Scientist: The surface this binder covers is a patch of strands, loops and helical segments on a bacterial protein, a putative restriction endonuclease domain-containing protein. The binder is a 90-residue helical minibinder.

The target sequence is: MKDEGHSGTDRTKKGEAEMTIAPDKLPMVSAVNNIQGPGQGRWTYEDYAALPDDGKRYEIVDGVLYMAPSPGRWHQKAIGKLYNYLSRYIDDEKLGEVYIAPFDVVLAYNQTVQPDVSVILNDHRDRITDNHIVGAPDLVVEVISPGSAGYDRREKQNMYARAGVPEYWLVDPAAHTVEVLSLEYSEYRSLGVFQGKATLPTRLIASFPVHVEQFFA

The starting binder is: SKNGLTDEQRREAARAIRAKFAAIRRALAAVDPGDRAGHGRIFQATFLLIVYLEDFIDGADDPEDPLTREARRILARAQRIFARLKRRLE

In silico complex, binder last:
Amino acid sequence: MKDEGHSGTDRTKKGEAEMTIAPDKLPMVSAVNNIQGPGQGRWTYEDYAALPDDGKRYEIVDGVLYMAPSPGRWHQKAIGKLYNYLSRYIDDEKLGEVYIAPFDVVLAYNQTVQPDVSVILNDHRDRITDNHIVGAPDLVVEVISPGSAGYDRREKQNMYARAGVPEYWLVDPAAHTVEVLSLEYSEYRSLGVFQGKATLPTRLIASFPVHVEQFFA
Amino acid sequence: SKNGLTDEQRREAARAIRAKFAAIRRALAAVDPGDRAGHGRIFQATFLLIVYLEDFIDGADDPEDPLTREARRILARAQRIFARLKRRLE
């Protein structure tokens, strides 16, 4: 029952000036087949809630149990910047609330995830409880890595679209970019990939005057 | 800081619970017997309300306060609706 939760230290020896972890050696997000449970495709919220606390992060997408690796330092730094700016322009302005992982978002009986950042605007405050966001956030932000990019762009993107999440940001800390996806007709349309001094074409508030480079400073 | 809801926040949550449950009952009364997608949507809404109710009840400082007692009554009803819909959709 006592599982090691993460091996969280970034460290380099020879490549210290450039990289701490090579992308090809990072753990991949994958379906978990070695956890006792109802079988892949049949995982439910009740099964998820009964999992022992082993220090690992699990998500259920379409009844499939996935394990996400612990975030590295660049992920955590980007999440912190995203939270600070989103909170400044949303939470501090009393337009809504902003949350960071770990905090469960329960989208359906077989859909439970922990987005890196979630935004709930005032019209949907009744989706927030002490322990969960129950239903679709107004914005979900995922900070990607080589090991999670496929999962974030396929499984989670499709799930968020079906759940009705109006806006989805994919943040790449290696590229210093943000892609903004807007929900149209049950599928996401990309509004573009932004970097540097660009601001984001978000529909969350009338003005979000943050330059993309500020998320990575 | 304390993680519990203020009294006002608990009253707001209780109003939301009542509204969500009323909406589920209206939808269940209106749905055509053969509309599998409609029953599926009601199933999901009922499930989400149950999660919300469990959190509300678990967060109570006094488990016997009137709002919590009401929430437990609604939970029991929502659980019966959920079980019926689950059987129907299996």

How do they meet?

Colleague: Mostly through the binder's second helix, which lies across the target's Tyr45, Val106, Ala108, Tyr109 and Val134 and reaches the loop from Thr129 to His132. The first helix meets the target's Asp126, and the third meets its Tyr109. All structures and changes in binding here are computed, not measured.

Scientist: The first trial changes the binder's valine 51 to proline. That valine rests against the target's Tyr45 and His132. What happens?

Colleague: It scores far below the starting design, which remains the incumbent, the best so far. No reliable binding arrangement emerges. Proline lacks the backbone hydrogen that a helix needs, so it probably distorts the main binding helix.

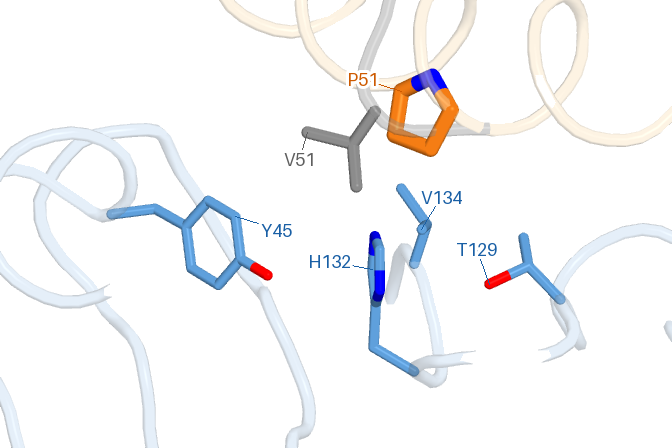
Valine 51 to proline near the target's Tyr45, His132 and Val134, with the old side chain gray, the new one orange and target residues blue. Here and below, any dashes link polar atoms that lie close in one sampled model; the text goes by what most predictions agree on, which may be fewer bonds.

Scientist: What about lysine 20 to glutamate, phenylalanine 43 to tyrosine and lysine 86 to glutamate? Lys20 forms a salt bridge with the target's Asp126, while Phe43 touches its Tyr109 and Lys86 hydrogen-bonds to it.

Colleague: The combination is predicted to bind worse. Tyr43 still meets the target's Tyr109, but neither glutamate holds a contact. Losing the lysines' interactions is a plausible cause, though the individual effects can't be separated.

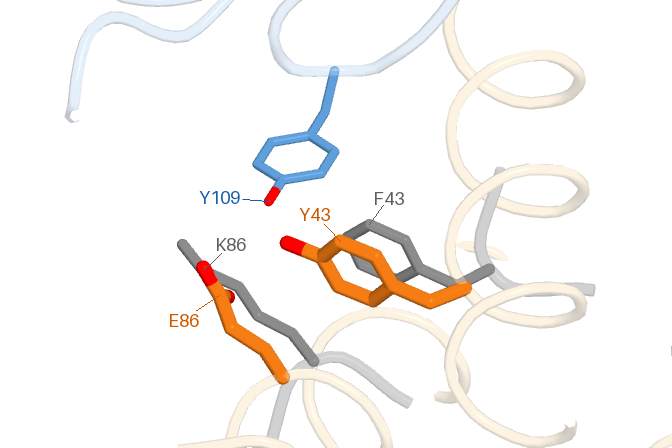
Phenylalanine 43 to tyrosine and lysine 86 to glutamate, with the target's Tyr109.

Scientist: Phe82, in the binder's third helix, also leans on the target's Tyr109. How does phenylalanine 82 to leucine fare?

Colleague: It comes out behind in the prediction. Leucine falls out of contact, and the binder's Lys86 loses its hydrogen bond to that tyrosine, although its Gln44 now packs there. The larger, flat ring seems better able to reach the tyrosine.

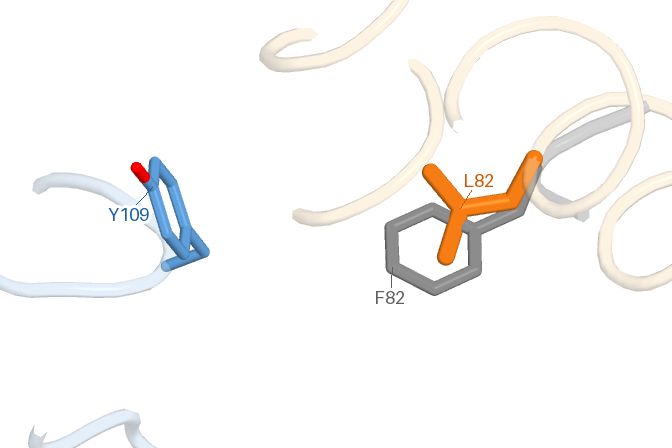
Phenylalanine 82 to leucine, with the target's Tyr109.

Scientist: And phenylalanine 82 to tyrosine, at that same contact?

Colleague: That scores below the incumbent too. The binder is modelled in a different position, with Tyr82 against the target's Met1. An aromatic ring alone appears insufficient, and the added hydroxyl may fit poorly in the original arrangement.

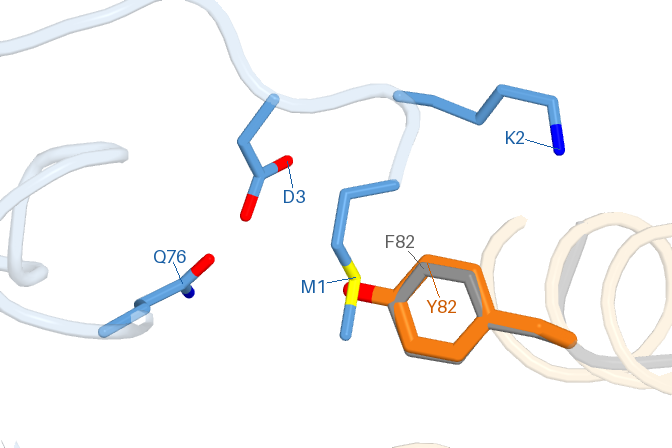
Phenylalanine 82 to tyrosine in overlaid binders, with the target's Met1, Lys2, Asp3 and Gln76.

Scientist: Leu5, in the binder's opening loop, only grazes the target's Asp130. What does leucine 5 to phenylalanine do?

Colleague: It is predicted to bind far worse. The binder docks differently, and Phe5 has no lasting target contact. Extra bulk may disturb the loop, but so faint an original contact doesn't explain the size of the loss.

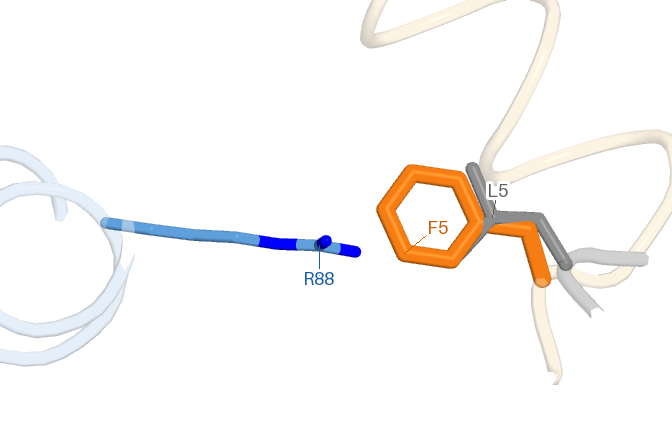
Leucine 5 to phenylalanine in overlaid binders, with the target's Arg88.

Scientist: Next is histidine 39 to leucine, in the second helix. The histidine has no consistent contact with the target.

Colleague: This is predicted to be advantageous, and it becomes the incumbent. Leu39 doesn't engage the target either, but the binder's Ala16 now touches the target's Asp126, and its Tyr52 reaches the target's Val134. Leucine favors helices, so the benefit may come indirectly from a steadier binder.

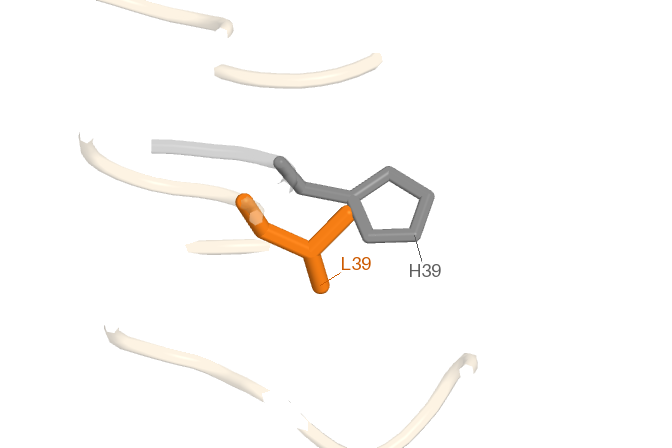
Histidine 39 to leucine, with no target residue near enough to draw.

Scientist: Now take leucine 48 to valine, tyrosine 52 to glutamate and aspartate 55 to histidine. On the target, Leu48 touches Val106, Leu107 and Val134. Tyr52 hydrogen-bonds to the Asp126 backbone and touches Arg127, Thr129 and Val134, while Asp55 hydrogen-bonds to Thr129, Asn131 and His132.

Colleague: The variant falls far behind in the prediction, with no dependable placement. It shortens a hydrophobic side chain, puts negative charge near the target's Asp126 and alters a hydrogen-bond network. Any of these could contribute.

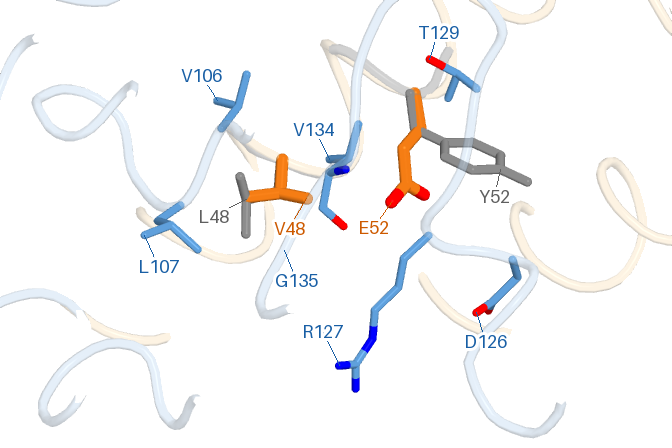
Tyrosine 52 to glutamate and leucine 48 to valine, overlaid near the target's Val106, Asp126, Thr129 and Val134.

Scientist: In the incumbent, the binder's Leu5 has no regular target contact. What about leucine 5 to alanine?

Colleague: It scores above the incumbent and replaces it. Ala5 makes no contact itself, but the binder's Asn3 gains a hydrogen bond to the target's Asp130. Lys20 and Asp55 gain packing against the target's Asp126 and Asn131, respectively, while Ala16 loses its contact. Given the phenylalanine result, a small side chain may let this loop settle more easily.

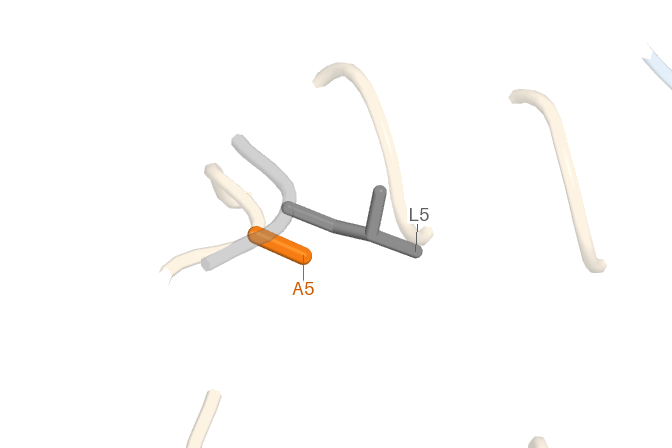
Leucine 5 to alanine, with no target residue close enough to show.

Scientist: And alanine 78 to valine, a third-helix position without a stable target contact?

Colleague: It is predicted to be tolerated, scoring about level, so the incumbent stays. Valine doesn't engage the target either, and the binder presumably has room for it.

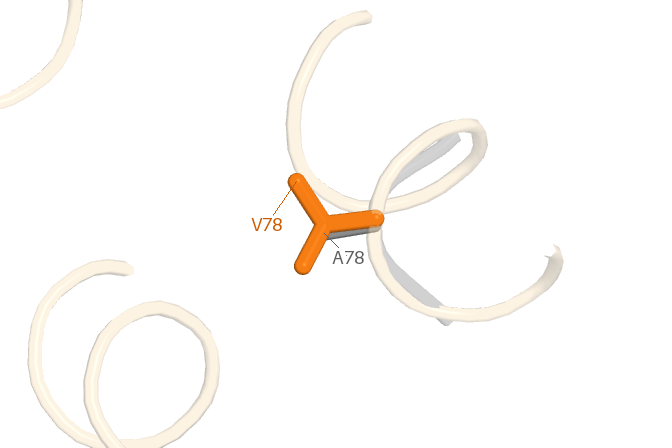
Alanine 78 to valine, with no target residue within drawing range.

Scientist: Another trial combines tyrosine 52 to alanine, aspartate 58 to glutamate and leucine 67 to glutamine. Tyr52 lies against the target's Asp126 and Thr129, and the other two have no persistent target contact.

Colleague: Together they come out ahead in the prediction, and all three carry forward. Ala52 just brushes the target's Thr129, Glu58 sits near the like-charged Asp130 of the target, and Gln67 makes no contact. Those contacts don't explain the gain, and no single mutation can take the credit. The tyrosine does appear dispensable in this combination.

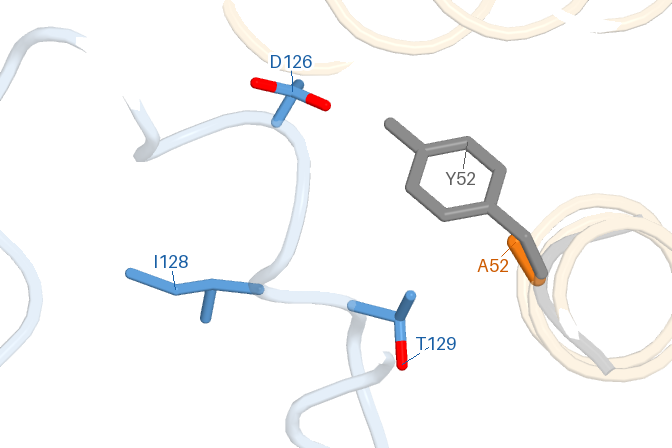
Tyrosine 52 to alanine, with the target's Asp126, Ile128 and Thr129.

Scientist: What of asparagine 3 to arginine, leucine 48 to tryptophan and valine 51 to tyrosine? On the target, Asn3 hydrogen-bonds to Asp130, Leu48 touches Val106 and Val134, and Val51 touches Tyr45, His132 and Val134.

Colleague: The set is predicted to be very damaging, and no convincing complex forms in the model. Two large rings may overcrowd the center of the interface, though the loop mutation could matter too.

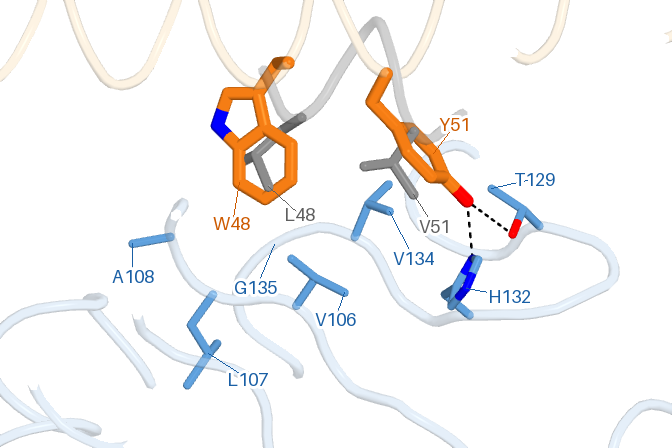
Leucine 48 to tryptophan and valine 51 to tyrosine, with the target's Val106, Ala108, His132 and Val134.

Scientist: And valine 51 to isoleucine alone, where the valine meets the target's Tyr45, His132 and Val134?

Colleague: It scores about even, so valine stays. Isoleucine keeps the same partners, and the binder's Lys86 adds packing against the target's Tyr109. The site seems to accept a slightly larger aliphatic side chain without rewarding it.

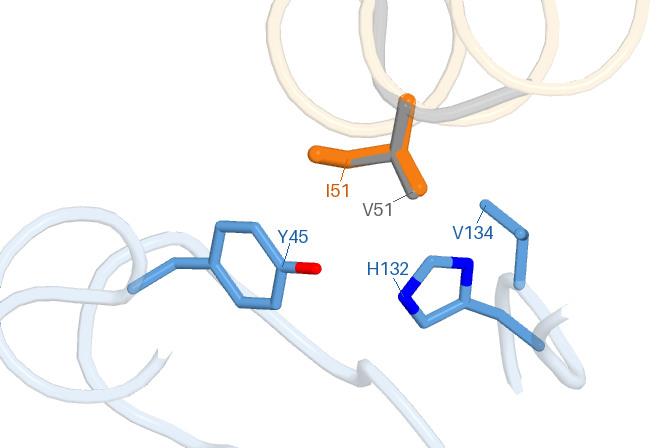
Valine 51 to isoleucine, with the target's Tyr45, His132 and Val134.

Scientist: Consider lysine 20 to alanine, phenylalanine 43 to threonine and glutamine 44 to arginine. Lys20 pairs with the target's Asp126 and Phe43 touches its Tyr109. Gln44 rests on the target's Ala108 and hydrogen-bonds to the Tyr109 backbone.

Colleague: This variant is predicted to bind worse. Ala20 and Thr43 lose contact. Arg44 still touches the target's Ala108 but bonds to the Leu107 backbone instead, and the binder's Glu58 gains a hydrogen bond to the target's Asn131. The new bonds apparently don't make up for the lost interactions.

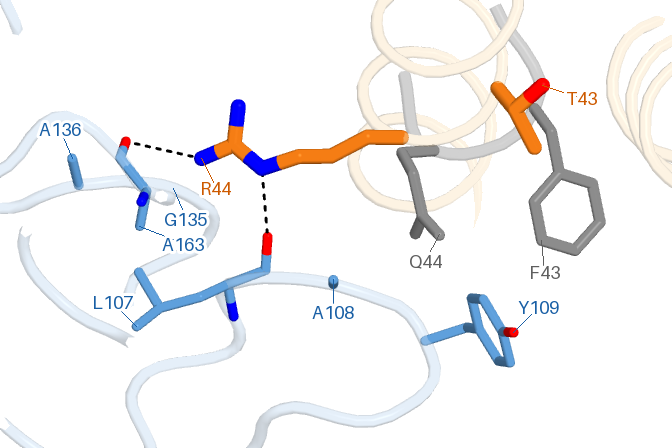
Glutamine 44 to arginine and phenylalanine 43 to threonine, with the target's Leu107, Ala108 and Tyr109.

Scientist: How about glutamine 44 to asparagine, alanine 52 to tyrosine and glutamate 58 to aspartate? Gln44 holds the target's Ala108 and Tyr109 backbone, Ala52 skims its Thr129, and Glu58 lies near its Asp130.

Colleague: The prediction is essentially unchanged, and the incumbent stands. Asn44 keeps the backbone hydrogen bond but loses the packing. Tyr52 bonds to the target's Asp126 backbone and touches Thr129, and Asp58 has no contact. A shorter amide may suffice at 44, although gains and losses could be cancelling.

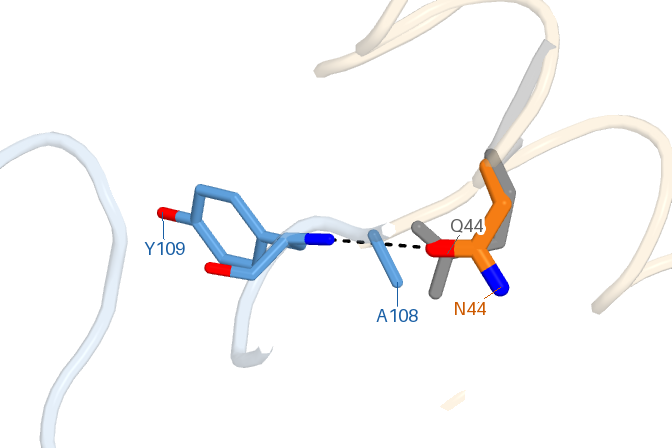
Glutamine 44 to asparagine, with the target's Ala108 and Tyr109.

Scientist: Then there is glutamate 12 to glutamine, lysine 20 to alanine and glutamine 44 to methionine. Glu12 and Lys20 form salt bridges with the target's Arg125 and Asp126, respectively, and Gln44 bonds to its Tyr109 backbone.

Colleague: It scores far below the incumbent, without a trustworthy docked structure. The mutations remove the charges behind those salt bridges and the amide that reaches the backbone. These polar contacts probably matter collectively, though their shares are unknown.

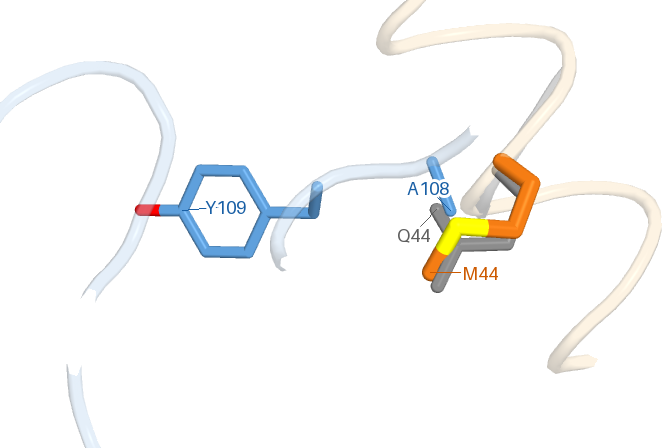
Glutamine 44 to methionine, overlaid beside the target's Ala108 and Tyr109.

Scientist: What happens with leucine 48 to glycine, where the leucine sits against the target's Val106 and Val134?

Colleague: Predicted binding is much worse, and the binder finds no clear position. Glycine removes the hydrophobic side chain and tends to loosen a helix. The valine and tryptophan variants also fared badly, consistent with a need for leucine's size, but both carried other mutations.

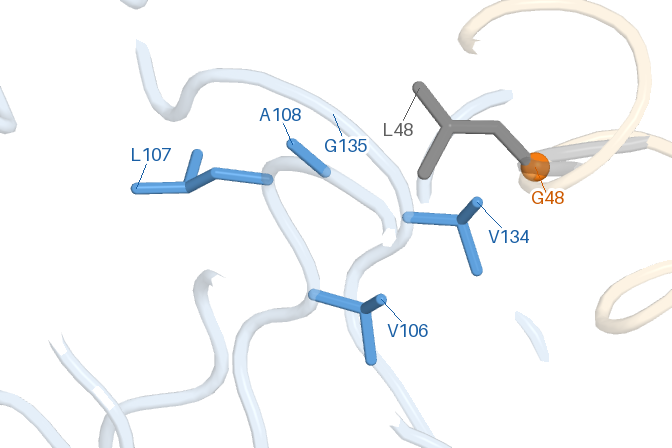
Leucine 48 to glycine, overlaid near the target's Val106, Leu107, Ala108 and Val134.

Scientist: And phenylalanine 47 to isoleucine, aspartate 55 to asparagine and glutamate 58 to aspartate? On the target, Phe47 spans Tyr45, Val106, Ala108 and Tyr109, Asp55 bonds to Thr129, Asn131 and His132, and Glu58 is near Asp130.

Colleague: They come out far behind in the prediction, leaving the placement uncertain. Aspartate at 58 appeared in designs that docked well, so suspicion falls on losing the broad ring at 47, the charge at 55, or both.

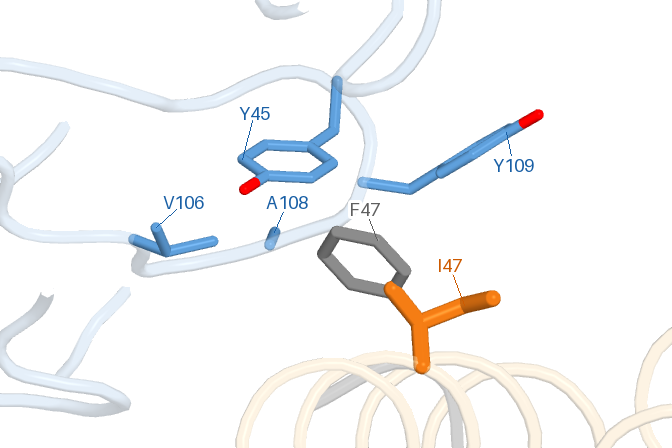
Phenylalanine 47 to isoleucine, overlaid with the target's Tyr45, Val106, Ala108 and Tyr109.

Scientist: What about aspartate 55 to leucine alone, at those hydrogen bonds to the target's Thr129, Asn131 and His132?

Colleague: It is predicted to be severely damaging, with no credible bound arrangement. Leucine is similar in shape but cannot accept hydrogen bonds. Histidine and asparagine also appeared only in poorly scoring combinations, which fits a preference for a carboxylate at this loop.

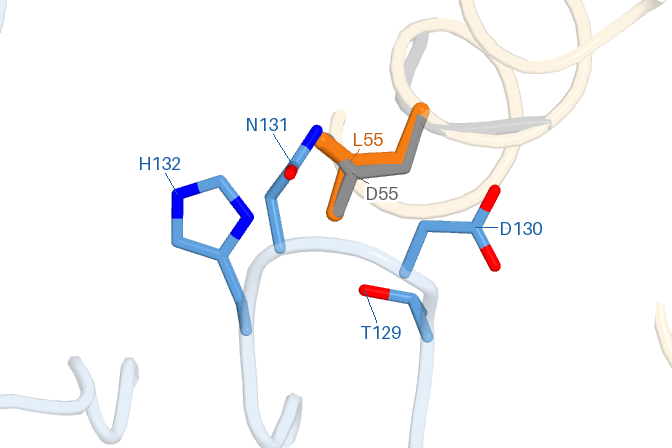
Aspartate 55 to leucine, overlaid by the target's Thr129, Asp130, Asn131 and His132.

Scientist: Which design is best overall?

Colleague: The one carrying leucine 5 to alanine, histidine 39 to leucine, tyrosine 52 to alanine, aspartate 58 to glutamate and leucine 67 to glutamine. It is predicted to bind far better than the start, with a confidently modelled interface.

Its sequence is: SKNGATDEQRREAARAIRAKFAAIRRALAAVDPGDRAGLGRIFQATFLLIVALEDFIEGADDPEDPQTREARRILARAQRIFARLKRRLE

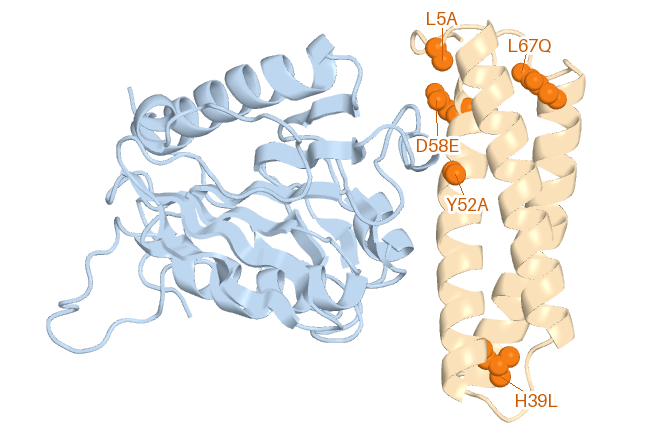
The final complex, with the target pale blue, the binder pale orange and side chains that differ from the start as orange spheres.

Scientist: So what does this target want from a binder?

Colleague: The predictions favor a hydrophobic center on an intact second helix. The binder's Phe47 spreads over the target's Tyr45 and Val106 to Tyr109, Leu48 covers the target's Val106 and Val134, and valine or isoleucine suits position 51. Around the target's Tyr109, they favor phenylalanine at 82, accompanied by an aromatic ring at 43, an amide at 44 and lysine at 86.

At the edges, they favor the binder's Asp55 against the target's Thr129, Asn131 and His132. Its Glu12, Lys20 and Asn3 meet the target's Arg125, Asp126 and Asp130. Single mutations support Leu48, Asp55 and Phe82 most directly, while most other preferences rest on combinations.

The predictions disfavor proline or glycine in the helix's binding face, a hydrophobic residue at 55, bulk at 5 and probably oversized rings at 48 and 51. They also favor alanine at 5 and leucine at 39, so positions that make no steady contact with the target deserve attention too.